# Design review: a nanobody against a methyltransferase DNA-binding domain protein

The target is a Bacillales protein annotated as containing a methylated-DNA-[protein]-cysteine S-methyltransferase DNA-binding domain, and the sequence here may be only one domain of it. The site is a largely helical surface with an adjoining loop, and the binder is a 118-residue nanobody (VHH).

Target sequence: MTPFTERVIQLIQNIPEGKVATYGQIASLAGSPRAARQVVRILHSMSKKYQLPWHRVINAQGKIGLKDEQSYYEQLMRLEAEGIAFGQHDWIDLEIFQWKTDKDRC

Starting nanobody: EVQLVESGGGLVQPGGSLRLSCAASGFTYSALNESWVRQAPGKGLEWIGRISRSGSTTYNPSLKSLVTISRDNSKNTLYLQMNSLRAEDTATYYCARVVRNPLYTVYWGQGTTVTVSS

Modelled complex:
Amino acid sequence: MTPFTERVIQLIQNIPEGKVATYGQIASLAGSPRAARQVVRILHSMSKKYQLPWHRVINAQGKIGLKDEQSYYEQLMRLEAEGIAFGQHDWIDLEIFQWKTDKDRC
Amino acid sequence: EVQLVESGGGLVQPGGSLRLSCAASGFTYSALNESWVRQAPGKGLEWIGRISRSGSTTYNPSLKSLVTISRDNSKNTLYLQMNSLRAEDTATYYCARVVRNPLYTVYWGQGTTVTVSS
Repeated sequence: MTPFTERVIQLIQNIPEGKVATYGQIASLAGSPRAARQVVRILHSMSKKYQLPWHRVINAQGKIGLKDEQSYYEQLMRLEAEGIAFGQHDWIDLEIFQWKTDKDRC
Repeated sequence: EVQLVESGGGLVQPGGSLRLSCAASGFTYSALNESWVRQAPGKGLEWIGRISRSGSTTYNPSLKSLVTISRDNSKNTLYLQMNSLRAEDTATYYCARVVRNPLYTVYWGQGTTVTVSS
């Protein structure tokens, strides 16, 4: 397992309950800002093994990016249970709910 | 053994009303939120609405005027009231419950079938 993959796993495990992160945010925090696709691959291959809170990772538009309807509604229900508020068309306001790490705080 | 069991489905005439029930048993923790979802024959899943732990409800805007979700905590039972039913409301109706255990586990019921036909 590469050092980037290890950092991605640790970052995802540390996303707080009631907050979300974007794929690009995780890639940037892990040291490779352009590697959002690699974050998607890690979530796909490693979530079961490491019991990752995969539901807390969404796209940069504030939307659940999954196409499969059952997976989509499971992610939505988990996020709602954690206190995430959804707007029109299941939009999540990243200004309110995006994980604000020490690097991101002013 | 945790279970969600829907009931109250059946045949109903167009324009009629029906109340579905979802009885929960075997849960150690209270639900964080509870939802109704339906699937018409040969179609995808359609989310009807949810009720939060506090009792706040959120509905699919296209169904909001036709449905009401409520809960009786003393019976650990979730309800879906449906009014002004039409043929397109023919579907299998599922309840779902999210509980706080390792990663906010979602439990689904087996479904109850509603047929709207004259």

All structures and binding outcomes here are computed predictions, and none comes from an experiment. Residues are numbered sequentially along each chain, without an antibody numbering scheme.

In the starting model, the nanobody's framework and its three binding loops (CDRs) meet the target mainly between Glu69 and Glu82, a stretch that mixes charged side chains with the more hydrophobic Tyr73, Met77 and Ala81. Each round compares a variant with the working design, meaning the highest-ranked sequence up to that point.

## CDR3 and CDR2 at the target's charged residues

Round 1 makes p.Tyr104Lys in CDR3. The binder's Tyr104 hydrogen-bonds to target Glu17 and lies against that residue, Arg78, Ala81 and Glu82. The variant is a much poorer predicted binder and is set aside. It has no reliable modelled pose, so contacts cannot explain the loss, but nearby glutamates are evidently not enough to make lysine suitable.

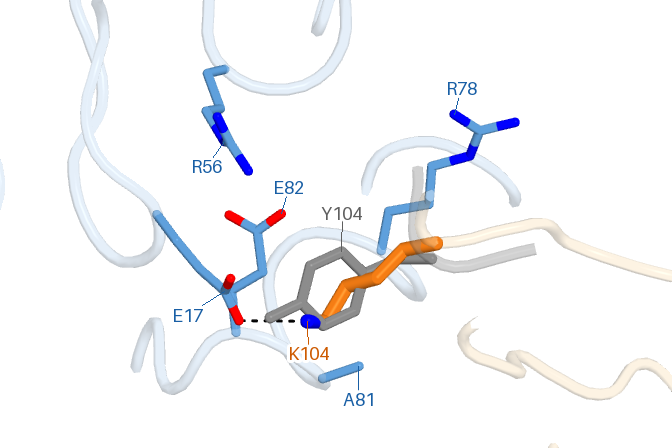
The p.Tyr104Lys substitution, with the old side chain in gray, the new one in orange, and target Glu17, Arg78, Ala81 and Glu82 in blue. These views use one predicted model apiece and draw its polar contacts as dashes; only those that persist from model to model count as bonds in the text.

Round 2 tests p.Arg50Glu in CDR2, where the arginine rests against target Glu80 and forms a salt bridge with it. This is expected to hurt badly, and Arg50 stays. The variant cannot be placed with confidence, plausibly because an attraction to Glu80 has become a repulsion.

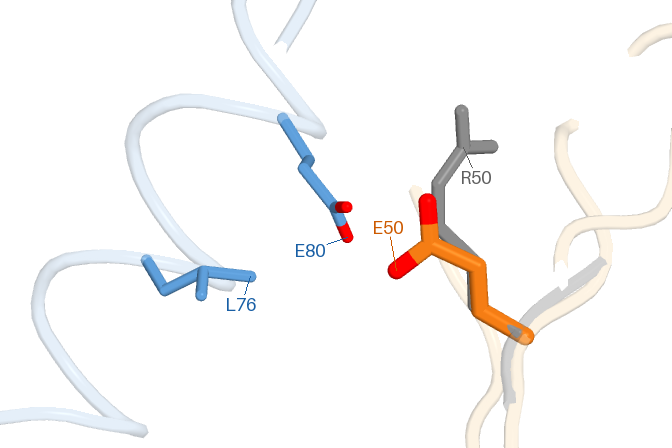
The p.Arg50Glu variant laid onto the earlier design's pose, beside target Leu76 and Glu80.

Round 3 introduces p.Leu103Tyr. This CDR3 leucine touches target Pro53, while its backbone hydrogen-bonds to target Arg78. The result is a poorer predicted binder and is not kept. Its pose is uncertain, though a rigid aromatic ring may fit beside the proline less easily than leucine does.

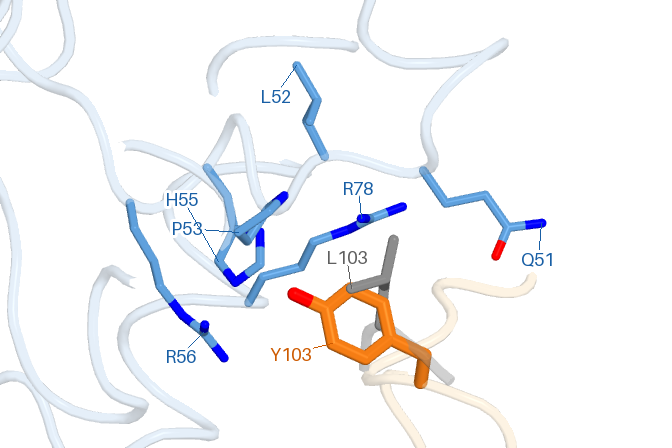
The p.Leu103Tyr substitution near target Gln51, Pro53, Arg56 and Arg78.

Round 4 tries p.Tyr104Glu, removing the ring that contacts target Glu17, Arg78, Ala81 and Glu82. Predicted binding is about unchanged, and the working design keeps its tyrosine. The glutamate lies against Arg78 and Glu82 and makes a backbone hydrogen bond to Arg78, while binder Leu103 loses its own. These contacts may offset the cost of putting a negative charge near Glu17 and Glu82.

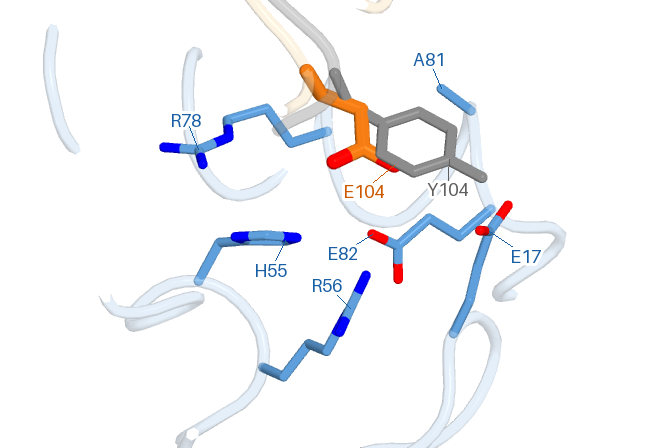
The p.Tyr104Glu substitution among target Glu17, Arg78, Ala81 and Glu82.

## The helix face around target Met77 and Glu80

In round 5, p.Val106Tyr replaces a CDR3 valine that sits against target Met77. The variant is a far poorer predicted binder and is dropped. No dependable pose emerges, but one reasonable inference is that the space beside Met77 is too tight for tyrosine.

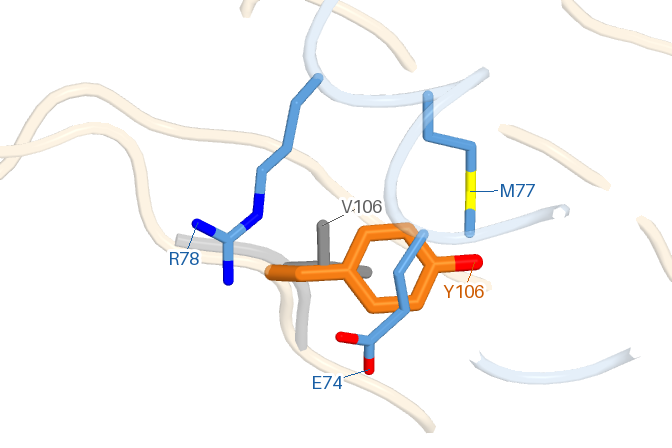
The p.Val106Tyr variant overlaid on the earlier design's pose, with target Glu74, Met77 and Arg78.

Round 6 combines p.Arg50His/p.Tyr104Gln, altering both the salt-bridge partner of target Glu80 and the hydrogen-bond partner of target Glu17. The pair is expected to hurt severely and is not carried forward. The model gives no trustworthy arrangement. Histidine, short and mostly neutral, probably cannot replace the salt bridge, although this round does not separate the two effects.

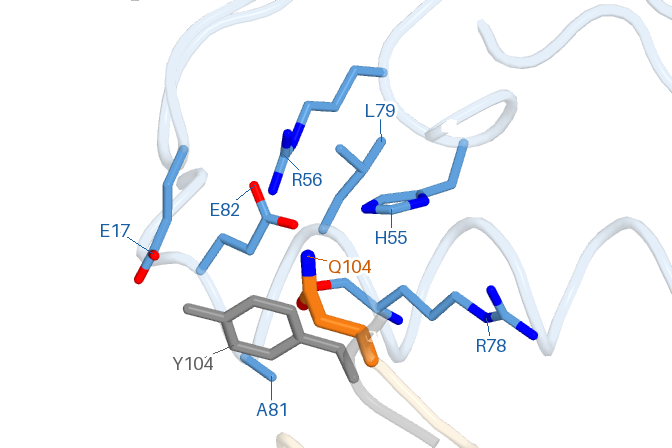
The p.Tyr104Gln substitution, with the variant laid onto the earlier design's pose near target Glu17, Arg78 and Glu82.

Round 7 makes p.Asn33Ile/p.Ala96Val. Asn33 in CDR1 touches target Ala81, and Ala96 in CDR3 touches target Met77. Together the substitutions give a poorer predicted binder, so neither is kept. The pose is unresolved. Branched side chains might crowd the helix, but neither substitution can be blamed individually.

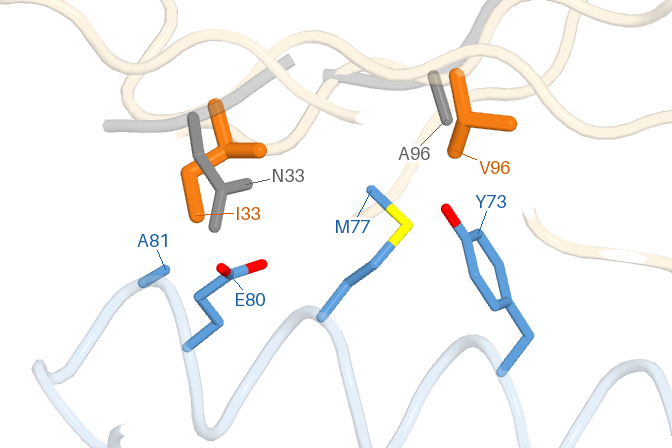
The p.Asn33Ile/p.Ala96Val pair facing target Tyr73, Met77, Glu80 and Ala81.

Round 8 introduces p.Thr58Lys at a CDR2 position with no consistent target contact. This variant is a much better predicted binder and becomes the working design. Lys58 forms a salt bridge with target Glu80, already the partner of binder Arg50. The likely benefit is that a long, positive side chain reaches the carboxylate without sacrificing an existing contact.

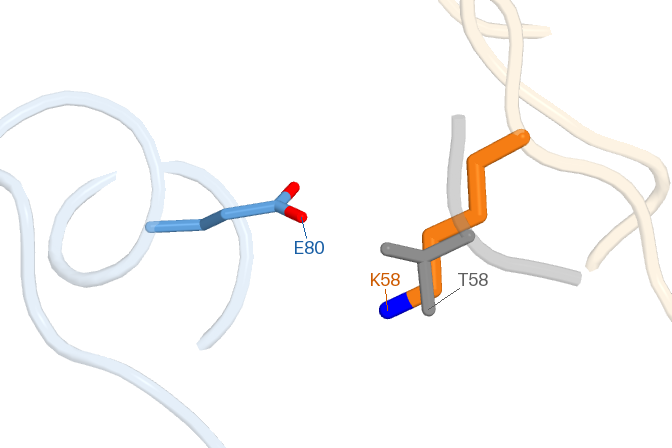
The p.Thr58Lys substitution beside target Glu80.

Round 9 tests p.Arg53Ser, also at a CDR2 residue with no stable contact to the target. The substitution is expected to help, and it joins Lys58 in the working design. Ser53 makes no steady contact either, although binder Val106 now touches target Arg78. The local contacts do not explain the gain, which may be an indirect effect on loop shape or positioning.

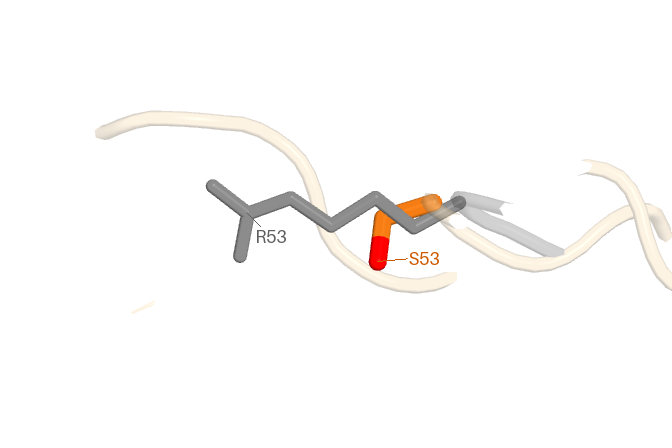
The p.Arg53Ser substitution, with no target residue near enough to draw.

Round 10 makes p.Arg50Lys, exchanging the arginine paired with target Glu80 for another positive residue. The variant is a much poorer predicted binder and is discarded. It lacks a convincing pose. Charge alone seems insufficient here, and arginine's longer reach or its flat, hydrogen-bonding guanidinium group may be needed.

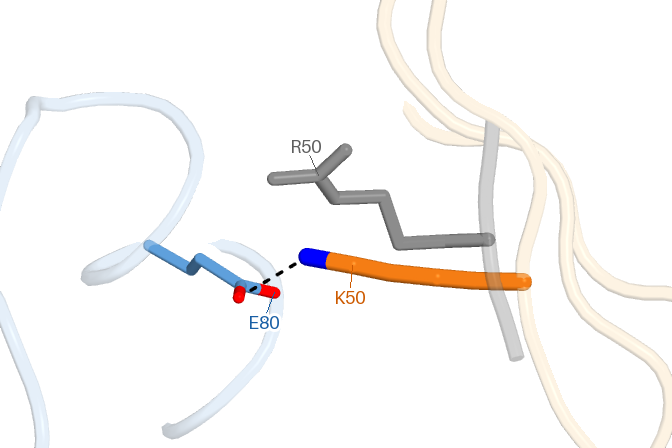
The p.Arg50Lys substitution opposite target Glu80.

## The binder's loops around target Arg78 to Glu82

Round 11 introduces p.Tyr104Gly. In the working design, Tyr104 has its original contacts with target Glu17, Arg78, Ala81 and Glu82, plus a backbone hydrogen bond to Arg78. Removing the side chain is expected to hurt greatly, and the tyrosine stays.

Glycine retains only the backbone bond. Binder Pro102 loses its backbone hydrogen bond to target Arg56, and binder Val106 leaves target Met77. New hydrogen bonds from binder Asn33 and Trp108 to target Glu80 and Glu74, respectively, do not compensate. Lost side-chain contact and a more flexible CDR3 are plausible causes.

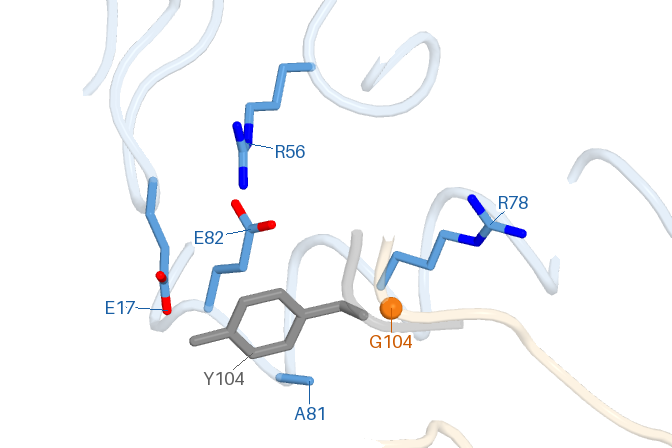
The p.Tyr104Gly substitution with target Glu17, Arg56, Arg78, Ala81 and Glu82.

Round 12 tests p.Arg50His alone, again replacing the arginine that bridges to target Glu80. It is a far poorer predicted binder and is not adopted. No pose is reliable. The histidine could therefore account for the loss in round 6, though the background differs and the effect of glutamine at binder position 104 remains unknown.

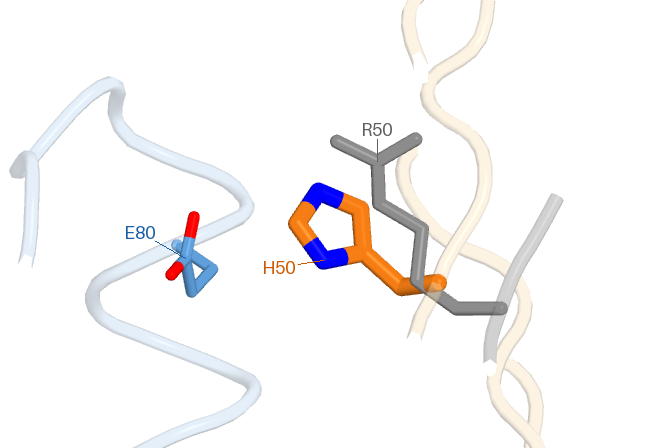
The p.Arg50His substitution next to target Glu80.

In round 13, p.Asn33Tyr enlarges a CDR1 residue that now only grazes target Glu80 and Ala81. This is expected to hurt, so Asn33 remains. The tyrosine makes fuller contact with both residues, but target Arg78 loses its hydrogen bond to the backbone of binder Tyr104 and its contact with binder Val106. Bulk in CDR1 may shift CDR3 from its preferred position.

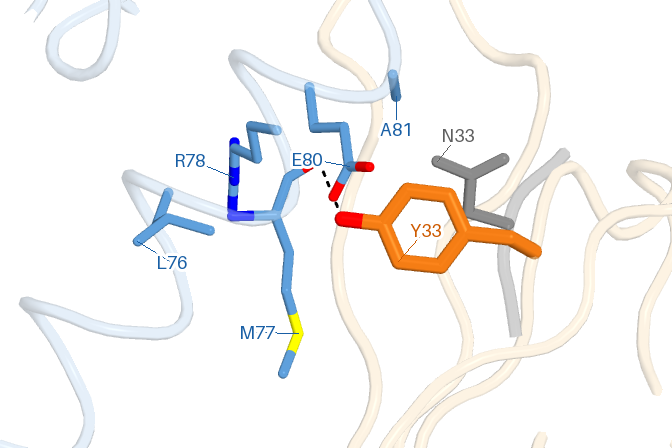
The p.Asn33Tyr substitution alongside target Met77, Arg78, Glu80 and Ala81.

## CDR3 and CDR2 across the helix and adjoining loop

Round 14 combines p.Val98Leu/p.Leu103Tyr in CDR3. Val98 contacts target Met77 and Ala81, while Leu103 lies against target Gln51 and Pro53 and hydrogen-bonds through its backbone to target Arg78. The variant is a much poorer predicted binder, and both substitutions are dropped.

Leu98 touches Met77 and Arg78, and Tyr103 keeps only Pro53. Binder Pro102 loses its bond to target Arg56, and binder Tyr104 no longer rests on target Glu17 or Ala81. In return, binder Arg50 settles against target Glu80 and binder Trp108 hydrogen-bonds to target Glu74. The larger side chains seem to displace CDR3, which fits round 3, but the contribution of Leu98 is not isolated.

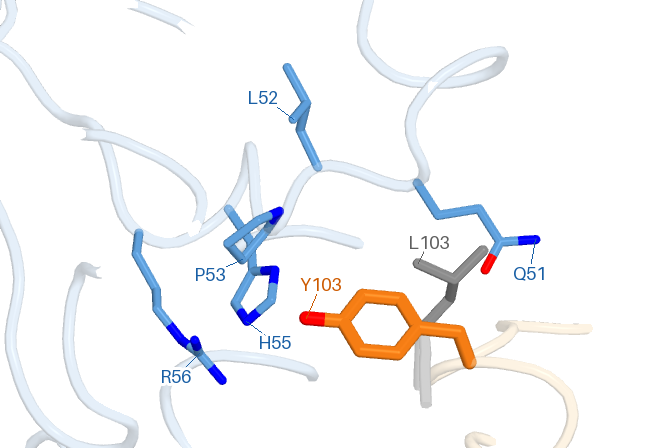
The p.Leu103Tyr substitution, with the old binder laid onto the new pose near target Gln51, Pro53 and Arg56.

Round 15 makes p.Lys58Arg, changing the CDR2 lysine that pairs with target Glu80. The swap is expected to hurt, and Lys58 is retained. Arginine forms the same salt bridge, so the contacts leave the difference unexplained.

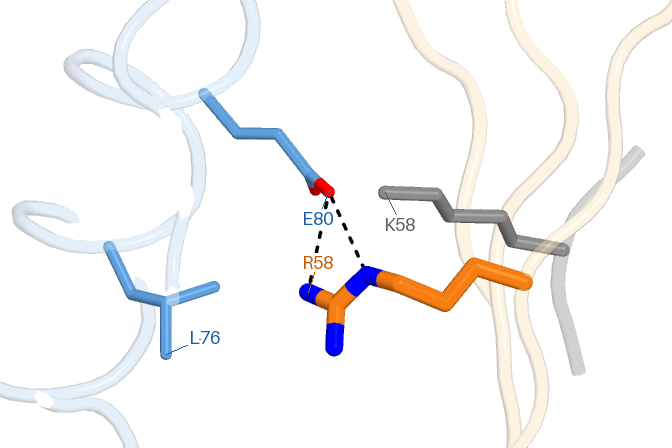
The p.Lys58Arg substitution beside target Leu76 and Glu80.

Round 16 tests p.Tyr104Asp, replacing the tyrosine that spans target Glu17, Arg78, Ala81 and Glu82. The result is a far poorer predicted binder and is set aside. Aspartate keeps the contact and backbone bond with Arg78 but puts its charge near Glu82. Binder Pro102 and Leu103 lose their backbone bonds to target Arg56 and Arg78.

Binder Arg100 gains a salt bridge to Glu17, and binder Arg50 and Trp108 gain the same contacts as in round 14, without making up the loss. Aspartate may be too short to accommodate the repulsion as glutamate appears to in round 4, though the backgrounds differ.

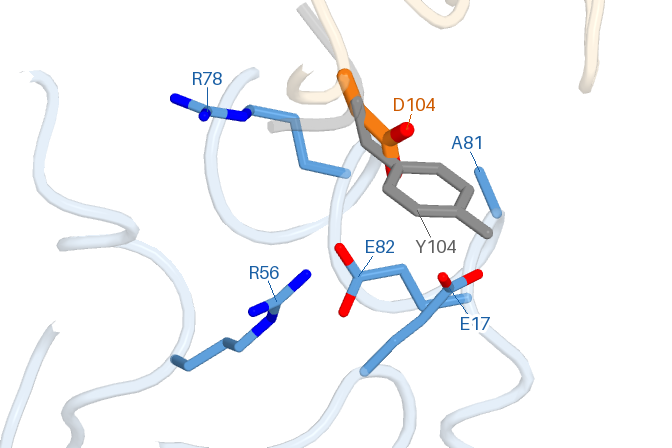
The p.Tyr104Asp substitution among target Glu17, Arg56, Arg78 and Glu82.

Round 17 combines p.Pro102Arg/p.Tyr104Ser in CDR3. Pro102 offers only a backbone hydrogen bond to target Arg56, while Tyr104 bonds to target Glu17 and Arg78 and also touches Ala81 and Glu82. The pair gives a better predicted binder and enters the working design.

Arg102 keeps the bond to Arg56 and adds hydrogen bonds to target Gln13 and the backbone of target Gln51. Ser104 gives up Glu17, Ala81 and the backbone bond, but lies against Arg78 and Glu82 and hydrogen-bonds to the latter. Arginine's reach and serine's uncharged hydroxyl may both contribute, but neither substitution is tested alone.

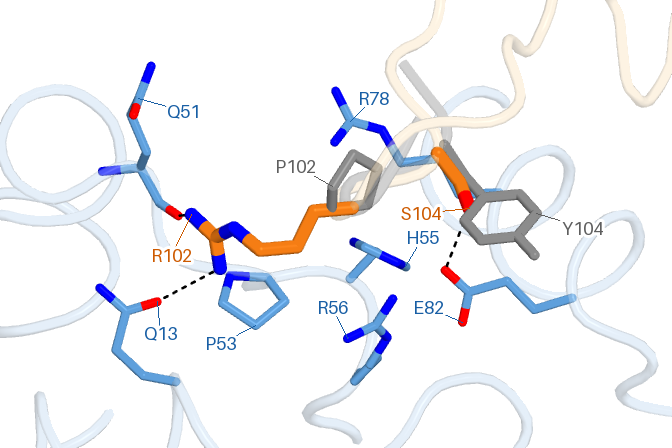
The p.Pro102Arg/p.Tyr104Ser pair with target Gln13, Gln51, Arg56, Arg78 and Glu82.

## The whole interface

The highest-ranked design carries p.Arg53Ser/p.Thr58Lys/p.Pro102Arg/p.Tyr104Ser. It is a much better predicted binder than the start, with a confidently modelled interface.

Its sequence: EVQLVESGGGLVQPGGSLRLSCAASGFTYSALNESWVRQAPGKGLEWIGRISSSGSTKYNPSLKSLVTISRDNSKNTLYLQMNSLRAEDTATYYCARVVRNRLSTVYWGQGTTVTVSS

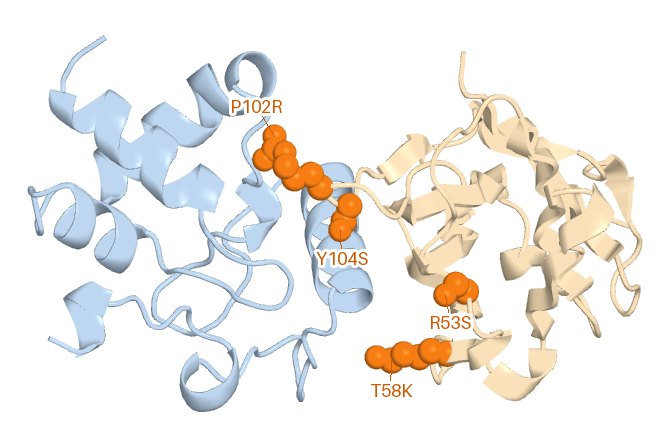
The whole final complex, with the target in pale blue, the binder in pale orange and side chains that differ from the start as orange spheres.

The predictions favor specific positive side chains facing target Glu80. Binder position 50 calls for arginine, since lysine, histidine and glutamate are all expected to hurt greatly. Position 58 does best with lysine, although its salt bridge is not among the steady contacts of the final model. Nearby, serine is favored over arginine at position 53.

Around target Met77 and Ala81, the models favor keeping the binder's compact Asn33, Ala96, Val98 and Val106. Tyrosine is best avoided at 33 and 106, while the evidence against enlarging 96 and 98 comes only from paired substitutions. Binder Leu32 and the framework residues Leu45, Trp47 and Trp108 also line this helix but are untested.

Further along CDR3, the favored combination is Arg102 reaching target Gln13 and Gln51, leucine rather than tyrosine at 103 against target Pro53, and Ser104 beside target Arg78 and Glu82. Serine is supported only together with Arg102. Tyrosine also serves at 104, as does glutamate in the starting background, but the predictions argue against lysine, glycine and aspartate there.